The target is a DUF2249 domain-containing protein from Chloroflexota.

Target sequence: MQSVQEIDLRGVPMPGHLKRAISALNEVAEGSEIILTTDQDVVMKYVPSAAAQLRIRVHMSMPAENLWELTLKPTNKEY

Starting nanobody, numbered sequentially along its chain: QVQLVESGGGLVQAGGSLRLSCAASESLAYSIFNGWFRQAPGPEREFVATIDNDDRKAYYRNSVKGRFTISRDNAKNTVYLQMNNMKPEDTAVYYCAAIRLRIGGRLYLDIYWGQGTQVTVSS

Modelled complex:
């Protein structure tokens, strides 16, 4: 059973903020499901494109101004 | 590997200004960010400023916002840090950094550092 990990990056300074977001994508590529919260628009710029390169499904929402939530799941290879 | 060489450090009076330069041996376009970190006596380098190499958005440590400005010159492969209204607590070795995103079977966020330039602010 896969557990969903929640990662909140608010308050984490650069470059660690972006580094953690990138490592989360590697974890998802290995089978994890992650909900990532960020207040840094640079994450929204780079993470969806990087996720696509790893075949990761991304759902994005903006629950508040300058606040983004990304739900990250591995892509199912079934038809 | 990109080589980064900082220059422009030195001694400045409190309230004064100094401009750091960082020359890169490769195009700045290979990096997603270029930036500056600093290390006072202590265990870790602290973030000062980065500039996104695509849209040129700058990010600053709160304590330098409004006093420091990061910029870049793509033709010269050079990143600058303009430091105004300097304070004794700005005293540190300043390191230029290049941040690259590599994509293969995994993602890697690589950080390349220069050798550092000393900045000393006297009162």
């Amino acid at each position: 059973m896969q557990s969903v990990q929640e990662i909140d990056l608010r308050g984490v300074p650069m470059p660690g903020h972006l580094k953690r977001a990138i490592s989360a994508l590697n974890e998802v590529a290995e089978g994890s499901e992650i909900i990532l919260t960020t207040d840094q628009d640079v994450v929204m710029k780079y993470v969806p494109s990087a996720a696509a390169q790893l075949r990761i499904r991304v759902h994005m929402s903006m629950p508040a101004e300058n606040l983004w939530e990304l739900t990250l799941k591995p892509t199912n290879k079934e038809y | 590997q990109v080589q980064l060489v900082e220059s422009g450090g030195g001694l400045v009076q409190a309230g004064g200004s100094l401009r750091l330069s960082c020359a890169a041996s490769e195009s700045l376009a290979y990096s997603i960010f270029n930036g500056w970190f600093r290390q006072a006596p202590g265990p870790e380098r602290e973030f000062v400023a980065t500039i996104d190499n695509d849209d040129r958005k700058a990010y600053y440590r709160n304590s330098v916002k409004g006093r420091f400005t990061i910029s870049r010159d793509n033709a010269k492969n050079t990143v600058y840090l303009q430091m105004n209204n300097m304070k004794p607590e700005d005293t540190a070795v300043y390191y230029c950094a290049a941040i690259r995103l590599r994509i293969g079977g995994r993602l890697y966020l690589d950080i390349y550092w220069g050798q550092g330039t000393q900045v000393t602010v006297s009162s």

All structures and binding effects here are computed predictions, with no experimental measurements behind them.

Round 1. What does L109H do in the binder's CDR3?

Result: It is predicted to weaken binding, so the starting design remains the template. L109 rests against L18 and K19 on a target helix. The variant has no reliable pose, but polar histidine may be a poor match for these carbon-rich side chains.

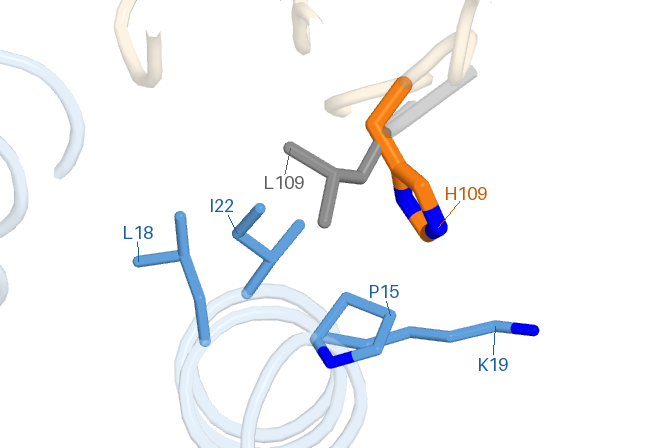
L109H near target P15, L18, K19 and I22, with the old side chain gray, the new one orange and target residues blue. Throughout, dashed lines are the polar contacts of just the one model drawn; only those that persist from model to model count as bonds in the text.

Round 2. How does L109I fare at the same spot?

Result: Predicted affinity falls, and L109 stays. Isoleucine is also hydrophobic but branches closer to the backbone, so shape may matter here, though the pose is too uncertain to confirm it.

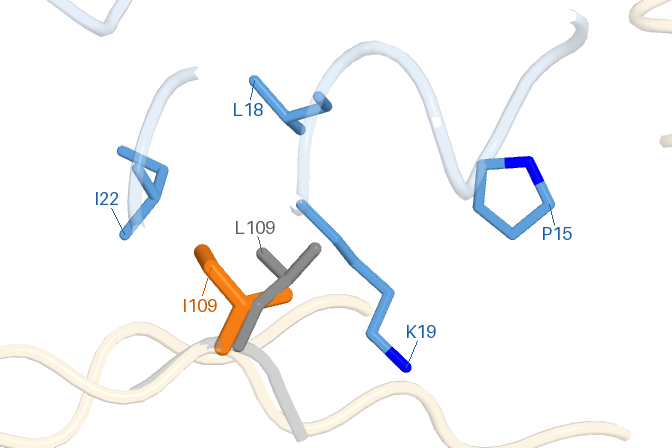
L109I beside target L18, K19 and I22.

Round 3. What follows from Y59K+R106G, in CDR2 and CDR3?

Result: Predicted affinity is essentially unchanged, and neither edit is kept. Position 59 trades a hydrogen bond with target D41 for a salt bridge. Glycine gives up R106's salt bridge to target E30 and only grazes target N26, while binder F47 loses target M14. Gains and losses may cancel.

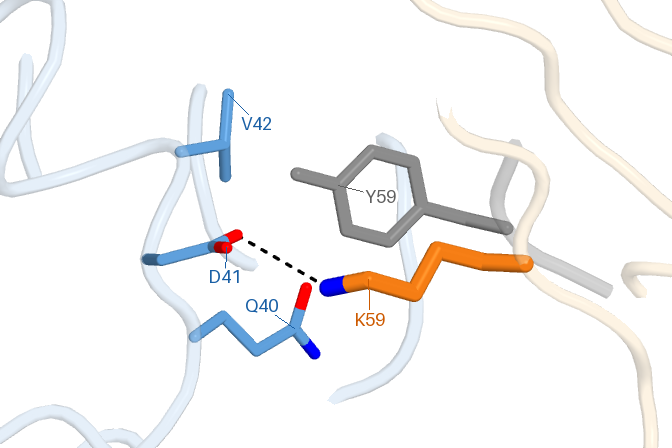
Y59K with target Q40, D41 and V42.

Round 4. What is the effect of I103Q in CDR3?

Result: The edit is predicted to weaken binding and is dropped. I103 lies against target Q53. Glutamine's placement is unresolved, but the site may prefer a nonpolar neighbour.

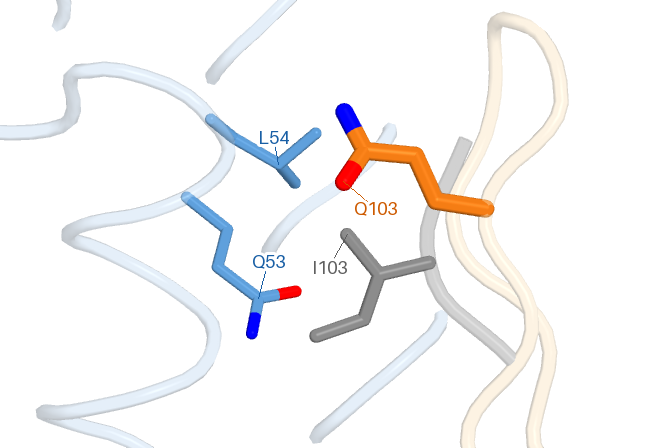
I103Q near target Q53 and L54.

Round 5. What happens with Y59L in CDR2?

Result: Predicted affinity rises, making this the new template. Tyrosine's hydrogen bond to target D41 disappears, and leucine merely brushes target Q40. The contacts do not explain the gain, but that bond appears dispensable.

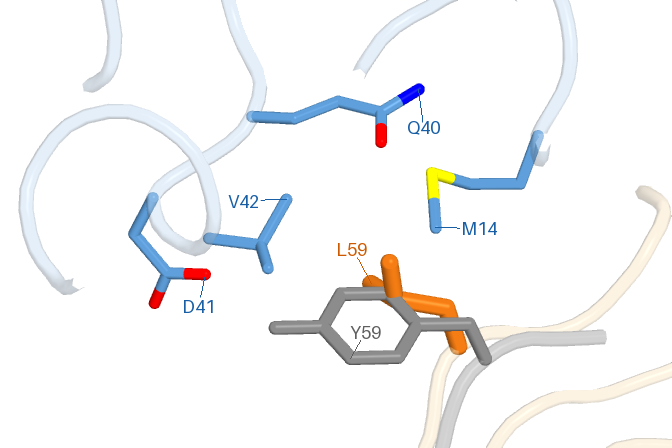
Y59L near target Q40, D41 and V42.

Round 6. How does L107M play out in CDR3?

Result: Predicted affinity falls sharply, so L107 stays. Leucine nestles among target I22, L25, A50 and L54, with a backbone hydrogen bond to target N26. Methionine keeps all but L54, and binder I111 gains target K19. A branched side chain probably fills this hydrophobic patch better than a flexible, linear one.

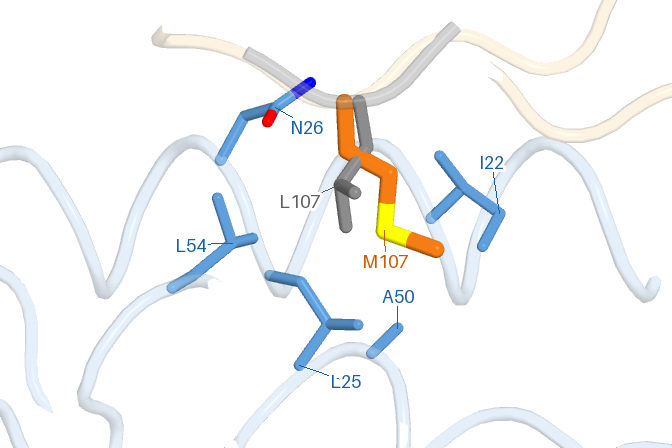
L107M among target I22, L25, N26, A50 and L54.

Round 7. What comes of T50V+I103L, in CDR2 and CDR3?

Result: The pair is predicted to strengthen binding, and both join the template. Neither residue at 50 touches the target consistently, and L103 meets target Q53 as isoleucine did. The contacts offer no explanation, and neither edit can be credited alone.

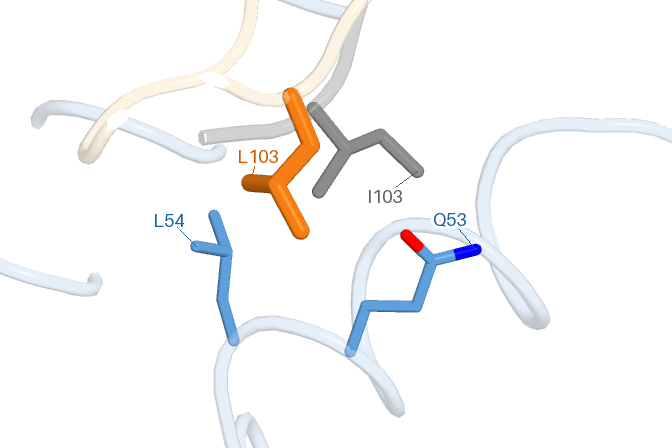
I103L beside target Q53 and L54.

Round 8. What does I32K do in CDR1?

Result: It is predicted to weaken binding greatly and is set aside. I32 leans on the ring of target Y46. No dependable pose emerges for lysine, whose charge may be unwelcome beside that ring and target K45.

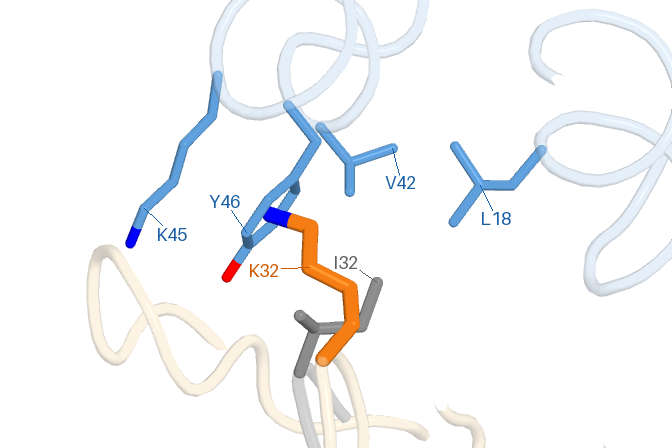
I32K, laid onto the earlier design's pose, near target K45 and Y46.

Round 9. And F33A, next door?

Result: Predicted affinity drops steeply, so F33 remains. Its ring spans target M14, L18, V42 and Y46, whereas alanine makes no lasting contact. Removing the ring probably leaves a gap in a largely hydrophobic surface.

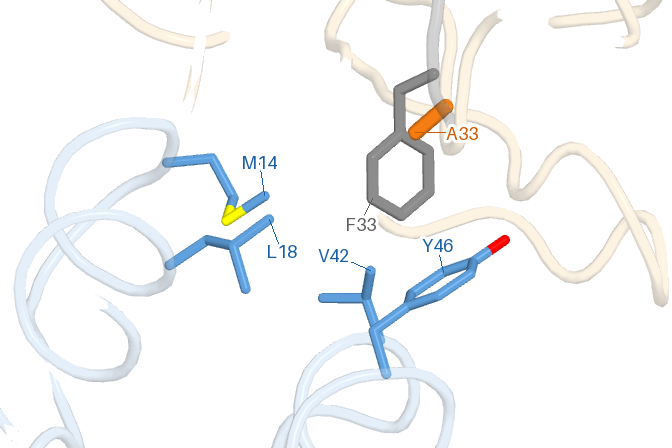
F33A facing target M14, L18, V42 and Y46.

Round 10. How does the template respond to R106H in CDR3?

Result: There is a large fall in predicted affinity, and R106 stays. Histidine still touches target N26 but replaces the salt bridge to target E30 with a hydrogen bond. Lost charge may contribute, yet glycine was tolerated alongside Y59K, so the ring itself may also fit poorly.

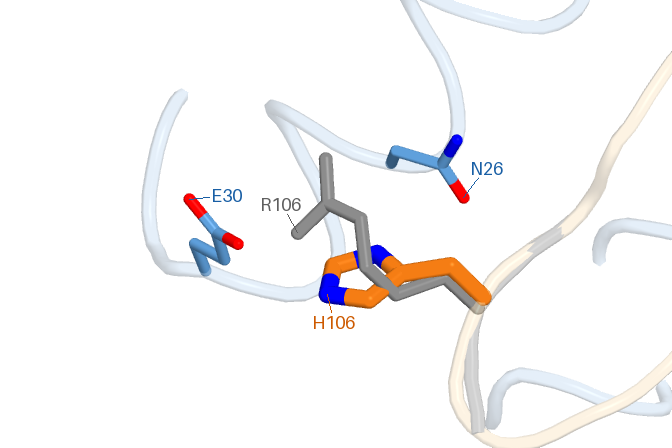
R106H with target N26 and E30.

Round 11. What about D52F+I111D, in CDR2 and CDR3?

Result: Together they are predicted to weaken binding severely, and both are dropped. D52 forms a salt bridge with target K45 and a hydrogen bond with target Y46; phenylalanine offers only nonpolar contact with target V42 and Y46. D111 gains a salt bridge to target K19 but loses isoleucine's contact with target P15. Either edit could be responsible.

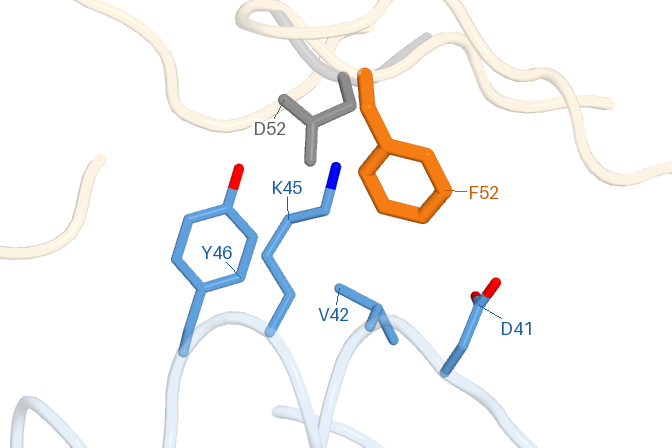
D52F near target V42, K45 and Y46.

Round 12. What does K57Y bring to CDR2?

Result: It is predicted to strengthen binding and enters the template. Lysine forms a salt bridge with target D41. Tyrosine lies along target D41, V42 and K45, hydrogen-bonding to D41 and the V42 backbone. Binder I99 also reaches target L18. The broader contact plausibly outweighs the lost bridge and some lost CDR1 contacts with target M14 and Y46.

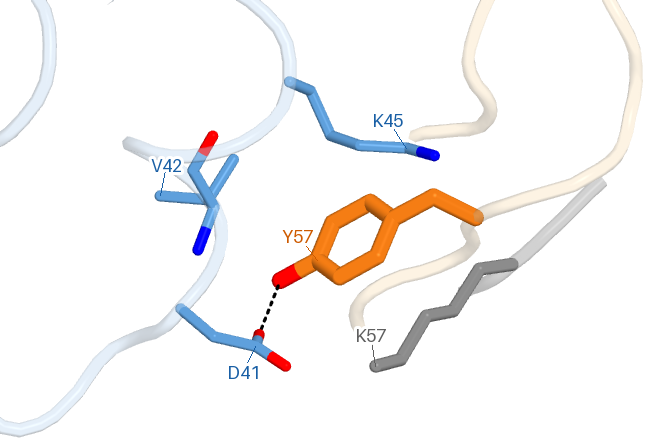
K57Y beside target D41, V42 and K45.

Round 13. How does L103H fare in CDR3?

Result: Predicted affinity falls a long way, so L103 stays. Histidine keeps the contact with target Q53 and adds a hydrogen bond. Elsewhere, CDR1 regains some contacts, but binder Y57 loses its hydrogen bonds and I99 leaves target L18. Together with I103Q, this suggests that polar side chains suit the position poorly.

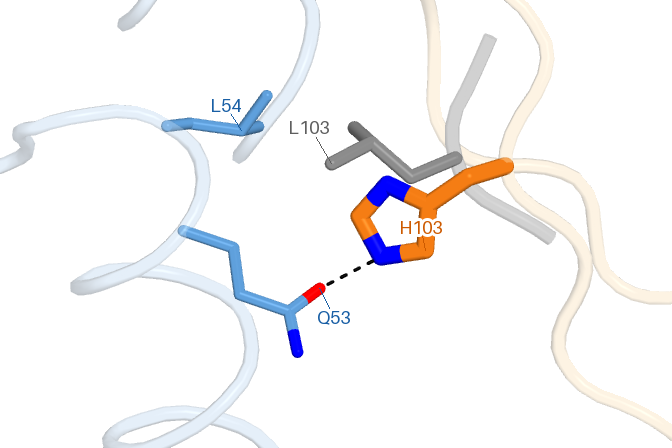
L103H with target Q53 and L54.

Round 14. What is the outcome of Y57D+L109I, in CDR2 and CDR3?

Result: The combination is predicted to weaken binding, leaving the template as it is. D57 exchanges tyrosine's broad contact for a salt bridge to target K45. I109 keeps target L18 and K19 and adds I22. Since L109I already lowered predicted affinity alone, aspartate's share is unclear.

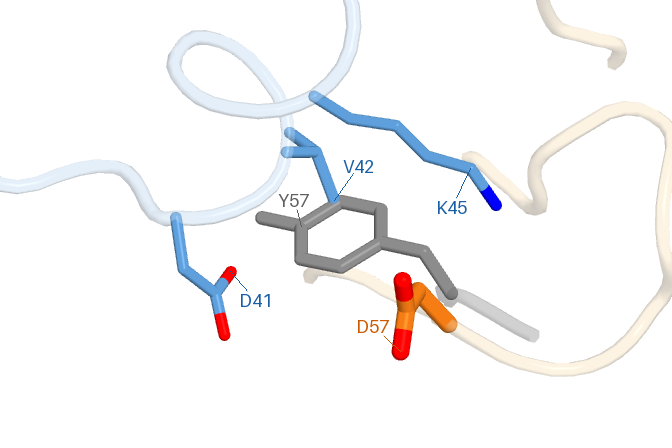
Y57D near target D41, V42 and K45.

Round 15. What happens with I99F in CDR3?

Result: Predicted affinity rises, and F99 joins the template. Isoleucine reaches only target L18, while the larger ring also covers target P15. CDR1 gains contacts with target K45 and Y46, although binder Y57 loses its hydrogen bonds. Fuller hydrophobic coverage is a likely explanation.

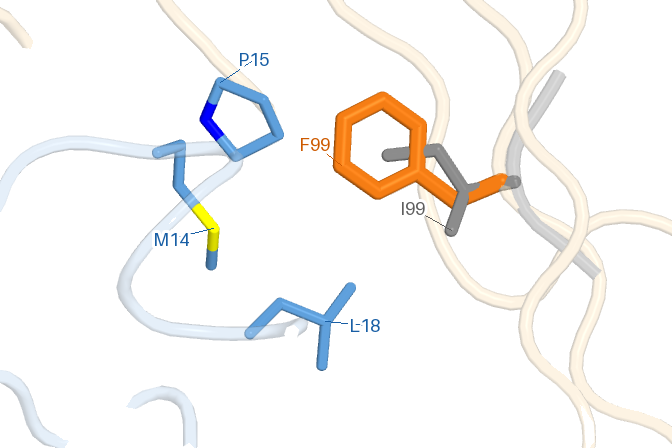
I99F beside target M14, P15 and L18.

Round 16. What does F99G do at that position?

Result: It is predicted to weaken binding markedly, so F99 stays. Glycine loses target P15 and L18, and binder F33 shifts from target V42 and K45 toward M14. Predicted affinity follows the order phenylalanine, isoleucine, glycine, suggesting that this space needs filling.

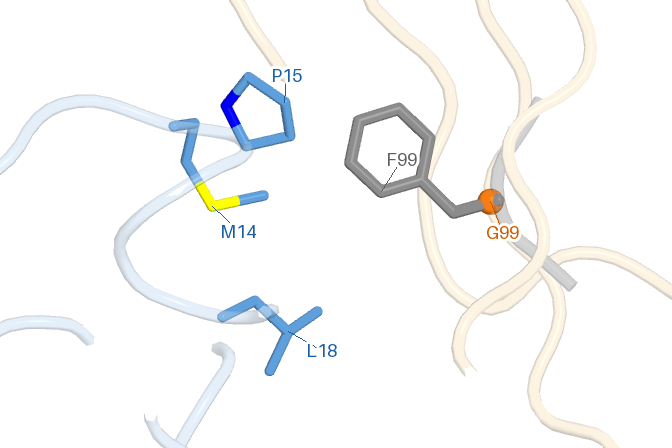
F99G near target M14, P15 and L18.

The best design is the round 15 template, carrying T50V+K57Y+Y59L+I99F+I103L. Its interface is modelled with confidence, and its predicted affinity is far above the start.

Final sequence: QVQLVESGGGLVQAGGSLRLSCAASESLAYSIFNGWFRQAPGPEREFVAVIDNDDRYALYRNSVKGRFTISRDNAKNTVYLQMNNMKPEDTAVYYCAAFRLRLGGRLYLDIYWGQGTQVTVSS

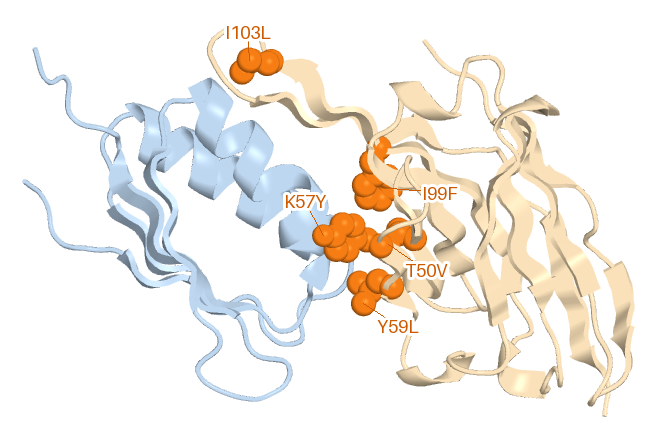
The final complex, with the target pale blue, the binder pale orange and side chains that differ from the start as orange spheres.

Against this target, the predictions favor well-fitted hydrophobic side chains. Binder F33 and F99 supply rings around target L18, and Y57 covers target D41, V42, M44 and K45. Leucine is favored at binder 107, against target I22, L25, A50 and L54, and at 109, against target L18 and K19. Binder 32, 59 and 103 do best with aliphatic residues among those tried. The final model also pairs binder D52 and D54 with target K45, and R106 with target E30, though D54 was never varied and D52 never alone.

The predictions argue against shrinking binder 33 or 99, putting polar or charged groups at 32, 103 or 109, using histidine at 106, or swapping leucine for a look-alike at 107 or 109. A new hydrogen bond or salt bridge is no guarantee of higher predicted affinity.